Nanobody variants against an MIP18 family-like protein

The target was the MIP18 family-like domain-containing protein from the TACK group.

Target sequence: MSGENDVKEKIIQVLREVYDPEIPVNVYDLGLIYGIDVDQEGNVKIEMTLTAVGCPLAGMIAYRVEEAIKENVPEAKKVDIKIVWDPPWTPERITPEGREILRKVFGYDVVEKWMEHYRK

Starting nanobody, numbered sequentially rather than by an antibody scheme: EVQLLESGGGEVQPGGSLRLSCAASGFTFSGIIMSWYRQAPGKQREWVSHIIWQGLTNYAESVKGRFTISRDNAKNTLYLQMSSLRAEDTAVYYCARDLPPFPREADVWGQGTLVTVKP

Predicted starting complex, target first:
Amino acid sequence: MSGENDVKEKIIQVLREVYDPEIPVNVYDLGLIYGIDVDQEGNVKIEMTLTAVGCPLAGMIAYRVEEAIKENVPEAKKVDIKIVWDPPWTPERITPEGREILRKVFGYDVVEKWMEHYRK
Amino acid sequence: EVQLLESGGGEVQPGGSLRLSCAASGFTFSGIIMSWYRQAPGKQREWVSHIIWQGLTNYAESVKGRFTISRDNAKNTLYLQMSSLRAEDTAVYYCARDLPPFPREADVWGQGTLVTVKP
């Protein structure tokens, strides 16, 4: 029980080092991670999405996530990354930390502007 | 205040080269997708190229292999190196700050710089 939670926390720390190619926020704080499952054998399953459907970099992002976990979490013996599109990502999933990063980068609360587009 | 200022346009012979610059201020330049667009007389504005904040580039098919987008984050400057210019490249070129995650939408535009390729 606690060992699996420790591995999950290490995975989350690693995910905060992997960035979206278009939005300068890590995949965790951008709200792209839908699920992290770790079993006792070291099998890791990550469900994640992307901000844009049909992103040509989807494969590269999945590969970077897989590689980062394998390189930095020795307990992760097998890593499977599944890109999912349902439910679709919305800016509401961005963490408060991610929103503050974006506010600083754009010079205004860009997340609020993105929310307006998604309500249409 | 966010500003984009293009420069480097002018007249050039077919097959010639020009380098456009875009000076940016008022935002964290290194964290933003930057783009070039162009608008020929009587035509709609069209996307030319972008560079994402991590440095990966993409180009419209019509300019691929002839144009190179780059950025200098220390100088807050975006560049477009244009080579093998053709008459159809004549246009006003605009620097833009993209508004991800929306493809090819921008929230800030420069005033534009004119490139004329003589017939």
């Amino acid at each position: 029980m606690s060992g699996e939670n420790d591995v999950k926390e290490k995975i989350i720390q690693v995910l905060r080092e992997v960035y979206d190619p278009e939005i300068p926020v890590n995949v965790y704080d951008l709200g792209l991670i839908y699920g992290i499952d770790v079993d006792q054998e070291g099998n890791v399953k990550i469900e994640m999405t992307l901000t844009a459907v049909g992103c040509p970099l989807a494969g590269m992002i999945a590969y970077r996530v897989e590689e980062a976990i394998k390189e930095n979490v020795p307990e992760a013996k097998k890593v499977d990354i599944k890109i999912v599109w349902d439910p679709p990502w919305t800016p509401e999933r961005i963490t408060p930390e991610g929103r503050e990063i974006l506010r600083k980068v754009f010079g205004y609360d860009v997340v609020e502007k993105w929310m307006e587009h998604y309500r249409k | 205040e966010v500003q984009l200022l293009e420069s480097g346009g002018g007249e050039v012979q077919p097959g010639g080269s020009l380098r456009l610059s875009c000076a940016a201020s008022g935002f964290t330049f290194s964290g933003i997708i930057m783009s070039w667009y162009r608008q020929a007389p009587g035509k709609q504005r069209e996307w030319v190229s972008h560079i994402i904040w991590q440095g990966l580039t993409n180009y419209a098919e019509s300019v691929k292999g002839r144009f190179t987008i780059s950025r200098d984050n220390a100088k807050n400057t975006l560049y477009l190196q244009m080579s093998s210019l053709r008459a159809e490249d004549t246009a006003v070129y605009y620097c833009a700050r993209d508004l991800p995650p929306f493809p090819r939408e921008a929230d800030v535009w420069g005033q534009g710089t004119l490139v004329t390729v003589k017939p």

All structures and binding effects described here came from computation, and none was measured.

The first variant changed glycine 31 to leucine in the nanobody's CDR1 and was predicted to boost binding. Glycine had only grazed the target's Pro24 and Val105, whereas leucine packed against both. A nonpolar side chain probably helped by covering a hydrophobic patch that glycine could hardly reach. This variant became the parent sequence, the basis for further swaps and comparisons.

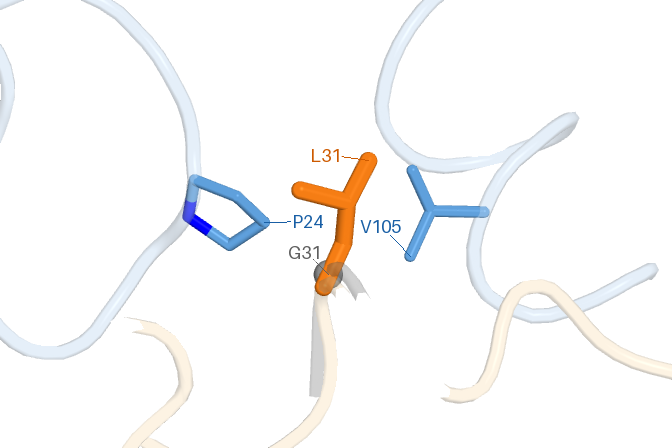
Glycine 31 (gray) to leucine (orange), with the target's Pro24 and Val105 in blue. The close-ups each come from a single predicted structure, whose polar contacts are dashed; the description keeps to bonds found in a majority of the models.

Swapping tryptophan 53 to valine in CDR2 ranked lower, so the parent was kept. The indole had lain against the target's Tyr19 and the loop from Pro21 to Pro24, and the residue had hydrogen-bonded to the backbone of Asp20 and Pro21. Valine merely brushed Pro21 and seemed too small to span this loop.

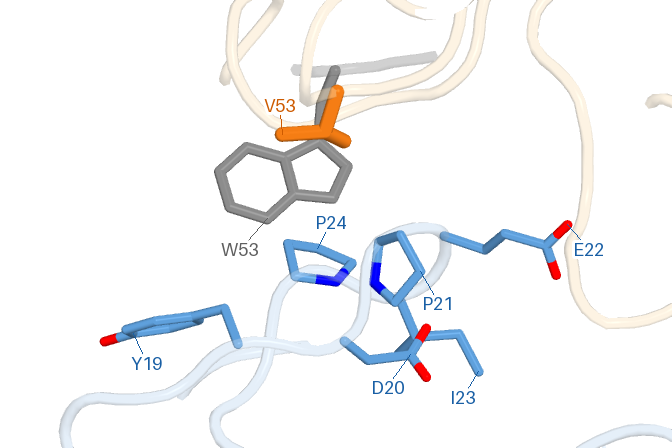
Tryptophan 53 to valine, beside target residues Tyr19 through Pro24.

In CDR3, aspartate 98 to proline was predicted to diminish binding and was dropped. Neither residue did more than skim the target's Phe106. Elsewhere, the binder's Gln54 gained a hydrogen bond to target Arg64, while Trp53 lost its packing against target Pro21. These contacts offered no clear explanation, though proline may have constrained the loop unfavorably.

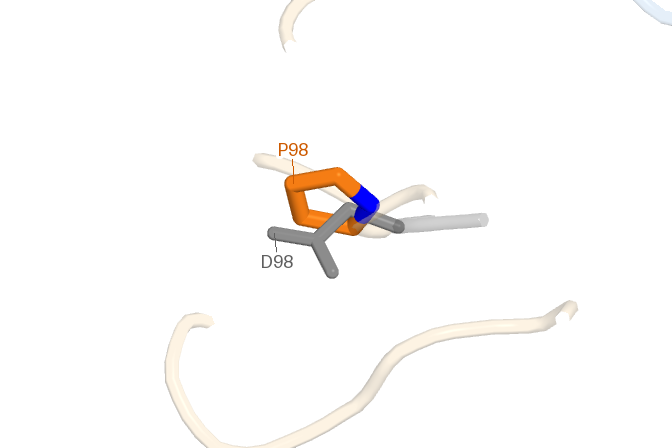
Aspartate 98 to proline, with no target residue near enough to draw.

Arginine 97 to phenylalanine, also in CDR3, ranked below the parent. Arginine had both packed against the target's Phe106 and hydrogen-bonded to its backbone. The new ring touched Phe106 and Tyr108 but could not donate that bond. Other contacts shifted too, including a new salt bridge from binder Asp107 to target Lys113, so the missing bond was only one possible cause.

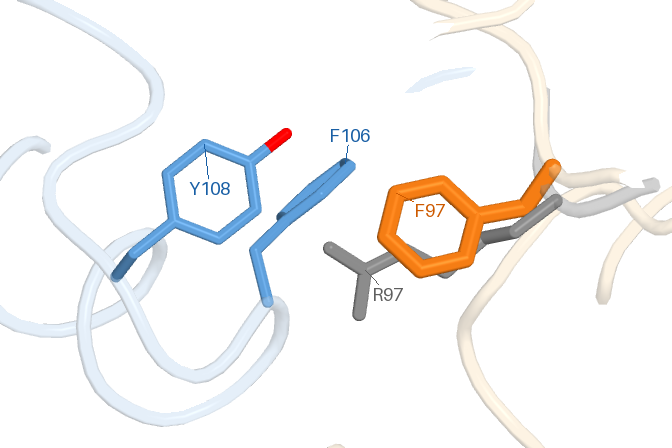
Arginine 97 to phenylalanine, near the target's Phe106 and Tyr108.

Changing leucine 99 to phenylalanine in CDR3 left predicted binding about the same. Leucine had rested on Lys113 and Trp114 of a target helix, and phenylalanine reached Val110 and His117 as well. The wider contact brought no evident benefit, suggesting that leucine already covered what mattered, and leucine stayed.

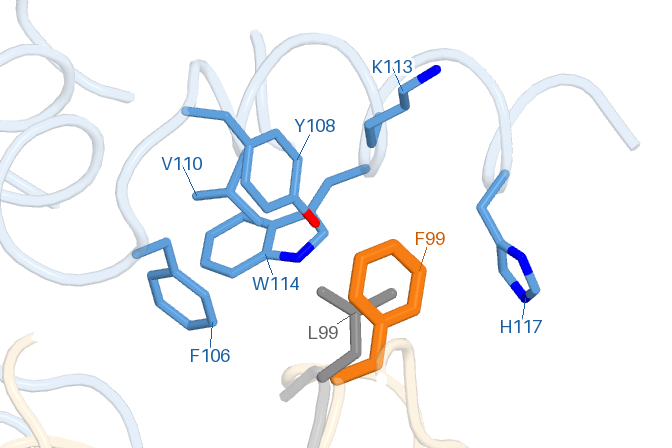
Leucine 99 to phenylalanine, with target residues including Val110, Lys113, Trp114 and His117.

The next variant, arginine 97 to leucine, ranked lower. Leucine preserved the packing against target Phe106 but lost the hydrogen bond to its backbone. Phenylalanine had lost the same bond, which strengthened the inference that this position needed a donor as well as bulk. Arginine was retained.

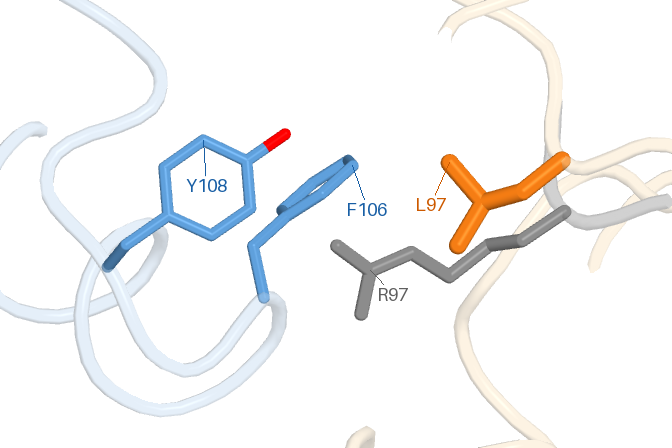
Arginine 97 to leucine, near the target's Phe106 and Tyr108.

Proline 101 to alanine, in CDR3, was predicted to diminish binding sharply. Proline had sat against the target's Trp114, but the variant could not be placed reliably on the target, leaving its contacts unknown. The proline ring may have both supplied a surface for the indole and held CDR3 in shape.

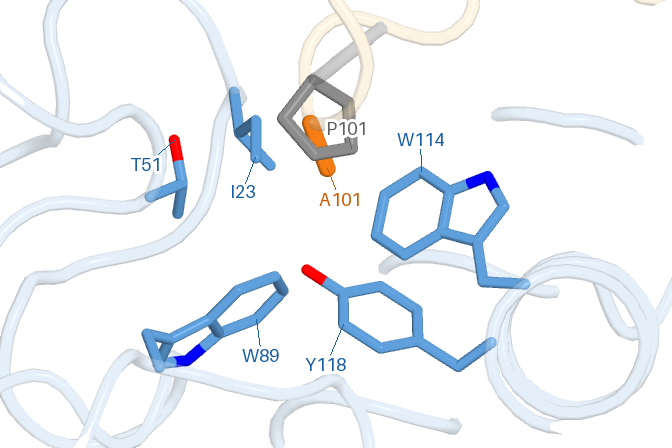
Proline 101 to alanine, amid the target's Ile23, Thr51, Trp89, Trp114 and Tyr118.

With the CDR2 swap of isoleucine 52 to leucine, the design ranked higher. Both isomers packed against target Pro21, and the binder's Pro100 gained contact with target Glu22. The contacts explained little, although moving the side chain's branch point may have eased the fit. Leu52 joined Leu31 in the parent sequence.

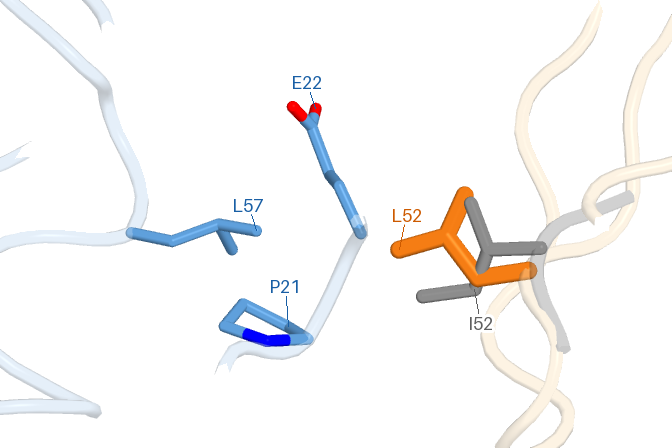
Isoleucine 52 to leucine, beside the target's Pro21, Glu22 and Leu57.

Aspartate 107 to serine, in CDR3, ranked far below this new parent. Aspartate had formed a hydrogen bond with the target's Tyr108, and no trustworthy bound arrangement emerged for the variant. A carboxylate is a good acceptor for a tyrosine hydroxyl, and the shorter, neutral serine was presumably a poor substitute.

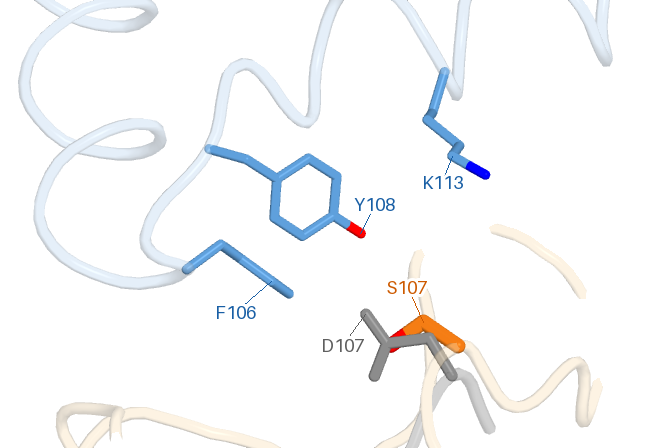
Aspartate 107 to serine, with the target's Phe106, Tyr108 and Lys113.

Swapping phenylalanine 102 to glycine in CDR3 was predicted to diminish binding and was not carried forward. The ring had nestled against the target's helical Trp114, His117 and Tyr118, while glycine made no lasting contact. Lost aromatic packing may have contributed in this parent, though the binder's Trp53 also lost packing against target Pro21.

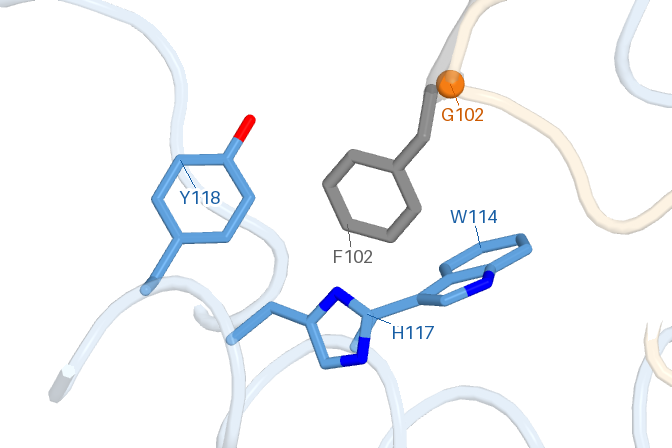
Phenylalanine 102 to glycine, facing the target's Trp114, His117 and Tyr118.

In CDR1, isoleucine 33 to serine was predicted to boost binding. Isoleucine had pressed against the target's Glu22, whereas serine hydrogen-bonded to that residue's backbone. A small polar group apparently suited this spot better, even though, among other shifts, the binder's Thr28 lost its contacts with target Val105. Ser33 entered the parent sequence.

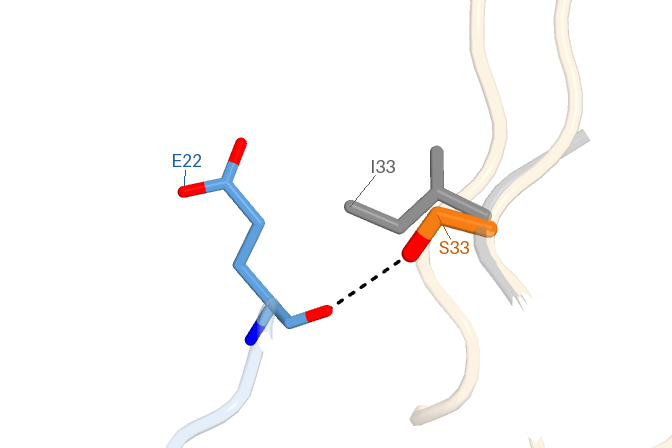
Isoleucine 33 to serine, next to the target's Glu22.

A variant changing tryptophan 53 to methionine ranked much lower. Methionine lay along target residues Pro21 to Pro24, but lacked tryptophan's contact with Tyr19 and its hydrogen bonds to the backbone of Asp20 and Pro21. The bond from binder Ser33 to target Glu22 also disappeared. Hydrophobic contact alone seemed insufficient here.

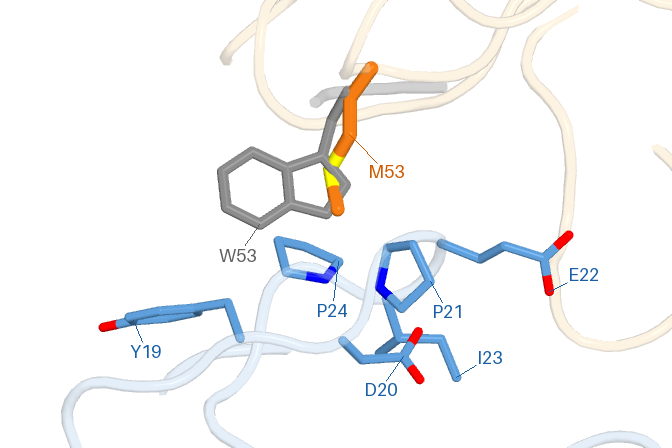
Tryptophan 53 to methionine, along target residues Tyr19 through Pro24.

Proline 100 to phenylalanine, in CDR3, ranked lower than the parent. Phenylalanine kept the contact with target Glu22 and the hydrogen bond from its own backbone to target Trp114, but lost proline's packing against Ile23 and Phe106. The neighboring Pro101 also came away from target Ile23 and Thr51. The larger ring probably could not fit where the compact proline had.

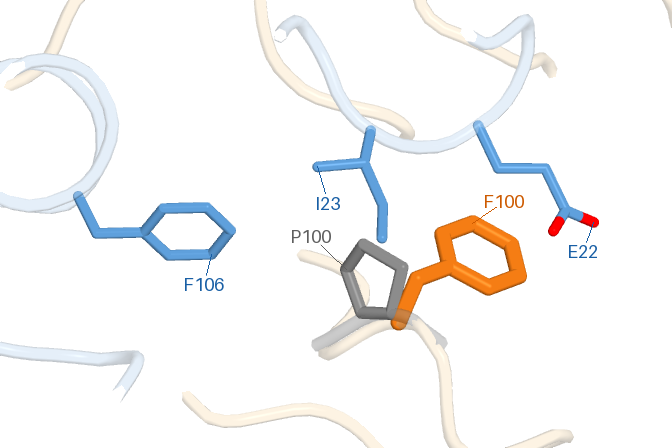
Proline 100 to phenylalanine, with the target's Glu22, Ile23 and Phe106.

Changing leucine 52 to aspartate was predicted to diminish binding greatly. In this parent, leucine packed against the target's Pro21 and Glu22, whereas aspartate held no stable contact. The binder's Ser33 lost its bond to Glu22, and Trp53 let go of target Tyr19 and Asp20. Removing a nonpolar surface and placing a negative charge near an acidic loop may both have been costly.

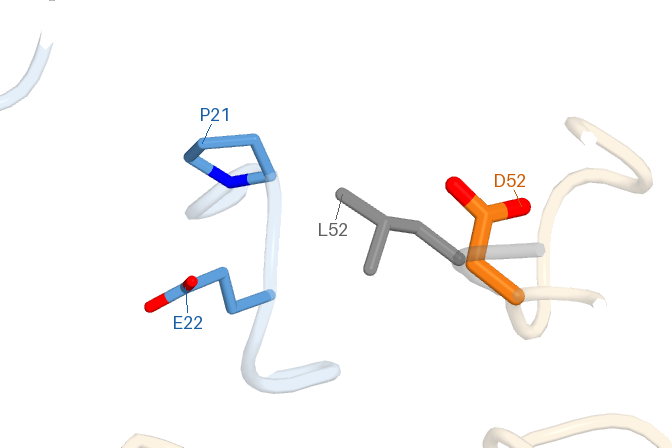
Leucine 52 to aspartate, beside the target's Pro21 and Glu22.

Phenylalanine 102 to glycine was tried again, now in the parent containing Ser33, and ranked about level with it. Contact with the target's Trp114, His117 and Tyr118 vanished as before, but nothing was lost elsewhere. The value of this ring therefore appeared to depend on the surrounding sequence. The parent kept Phe102.

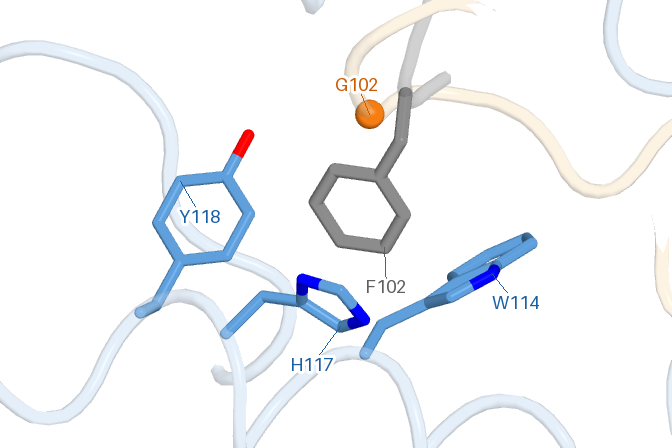
Phenylalanine 102 to glycine, with the target's Trp114, His117 and Tyr118.

Swapping tryptophan 53 to leucine ranked far lower. Leucine packed along target Pro21 to Pro24 and made a backbone-to-backbone hydrogen bond with Pro21, but missed Tyr19 and Asp20. The binder's Ser33, Leu52 and Gln54 also lost contacts with this loop. As with valine and methionine, a smaller side chain seemed unable to replace the indole's reach and hydrogen bonding.

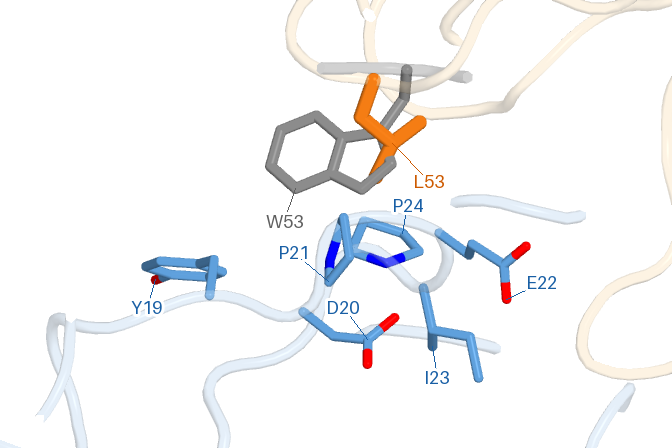
Tryptophan 53 to leucine, against target residues Tyr19 through Pro24.

The best design overall combined glycine 31 to leucine, isoleucine 33 to serine and isoleucine 52 to leucine. It ranked far higher than the start, and its interface was predicted with confidence.

Final sequence: EVQLLESGGGEVQPGGSLRLSCAASGFTFSLISMSWYRQAPGKQREWVSHILWQGLTNYAESVKGRFTISRDNAKNTLYLQMSSLRAEDTAVYYCARDLPPFPREADVWGQGTLVTVKP

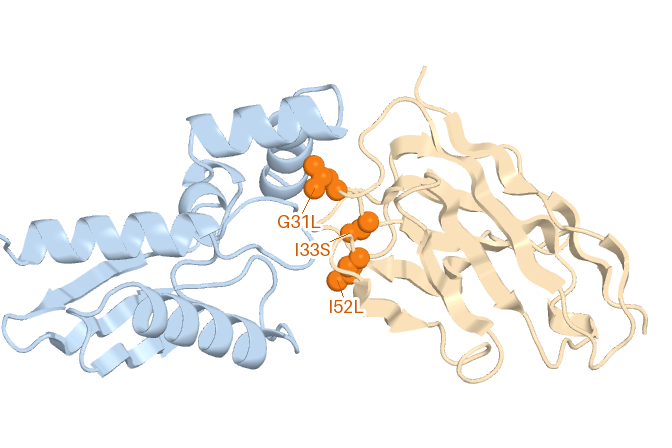
The whole final complex, with the target in pale blue, the binder in pale orange and the changed side chains as orange spheres.

Taken together, the predictions favored a binder that gripped the target's loop from Tyr19 to Pro24 with both packing and hydrogen bonds to its backbone. That meant tryptophan at binder position 53, leucine at 52, a small hydrogen-bonding residue at 33, and a nonpolar side chain at 31 bridging target Pro24 and Val105. In CDR3, they favored prolines at 100 and 101 beside target Ile23 and Trp114, arginine at 97 for the backbone of target Phe106, and aspartate at 107 for target Tyr108.

Extra bulk at binder position 99 made little difference, and the ring at 102 mattered in only one of two parents. The changes to avoid, by these predictions, were shrinking Trp53, putting a negative charge at 52, replacing either CDR3 proline or adding one at 98, and giving up the hydrogen-bonding groups of Arg97 or Asp107.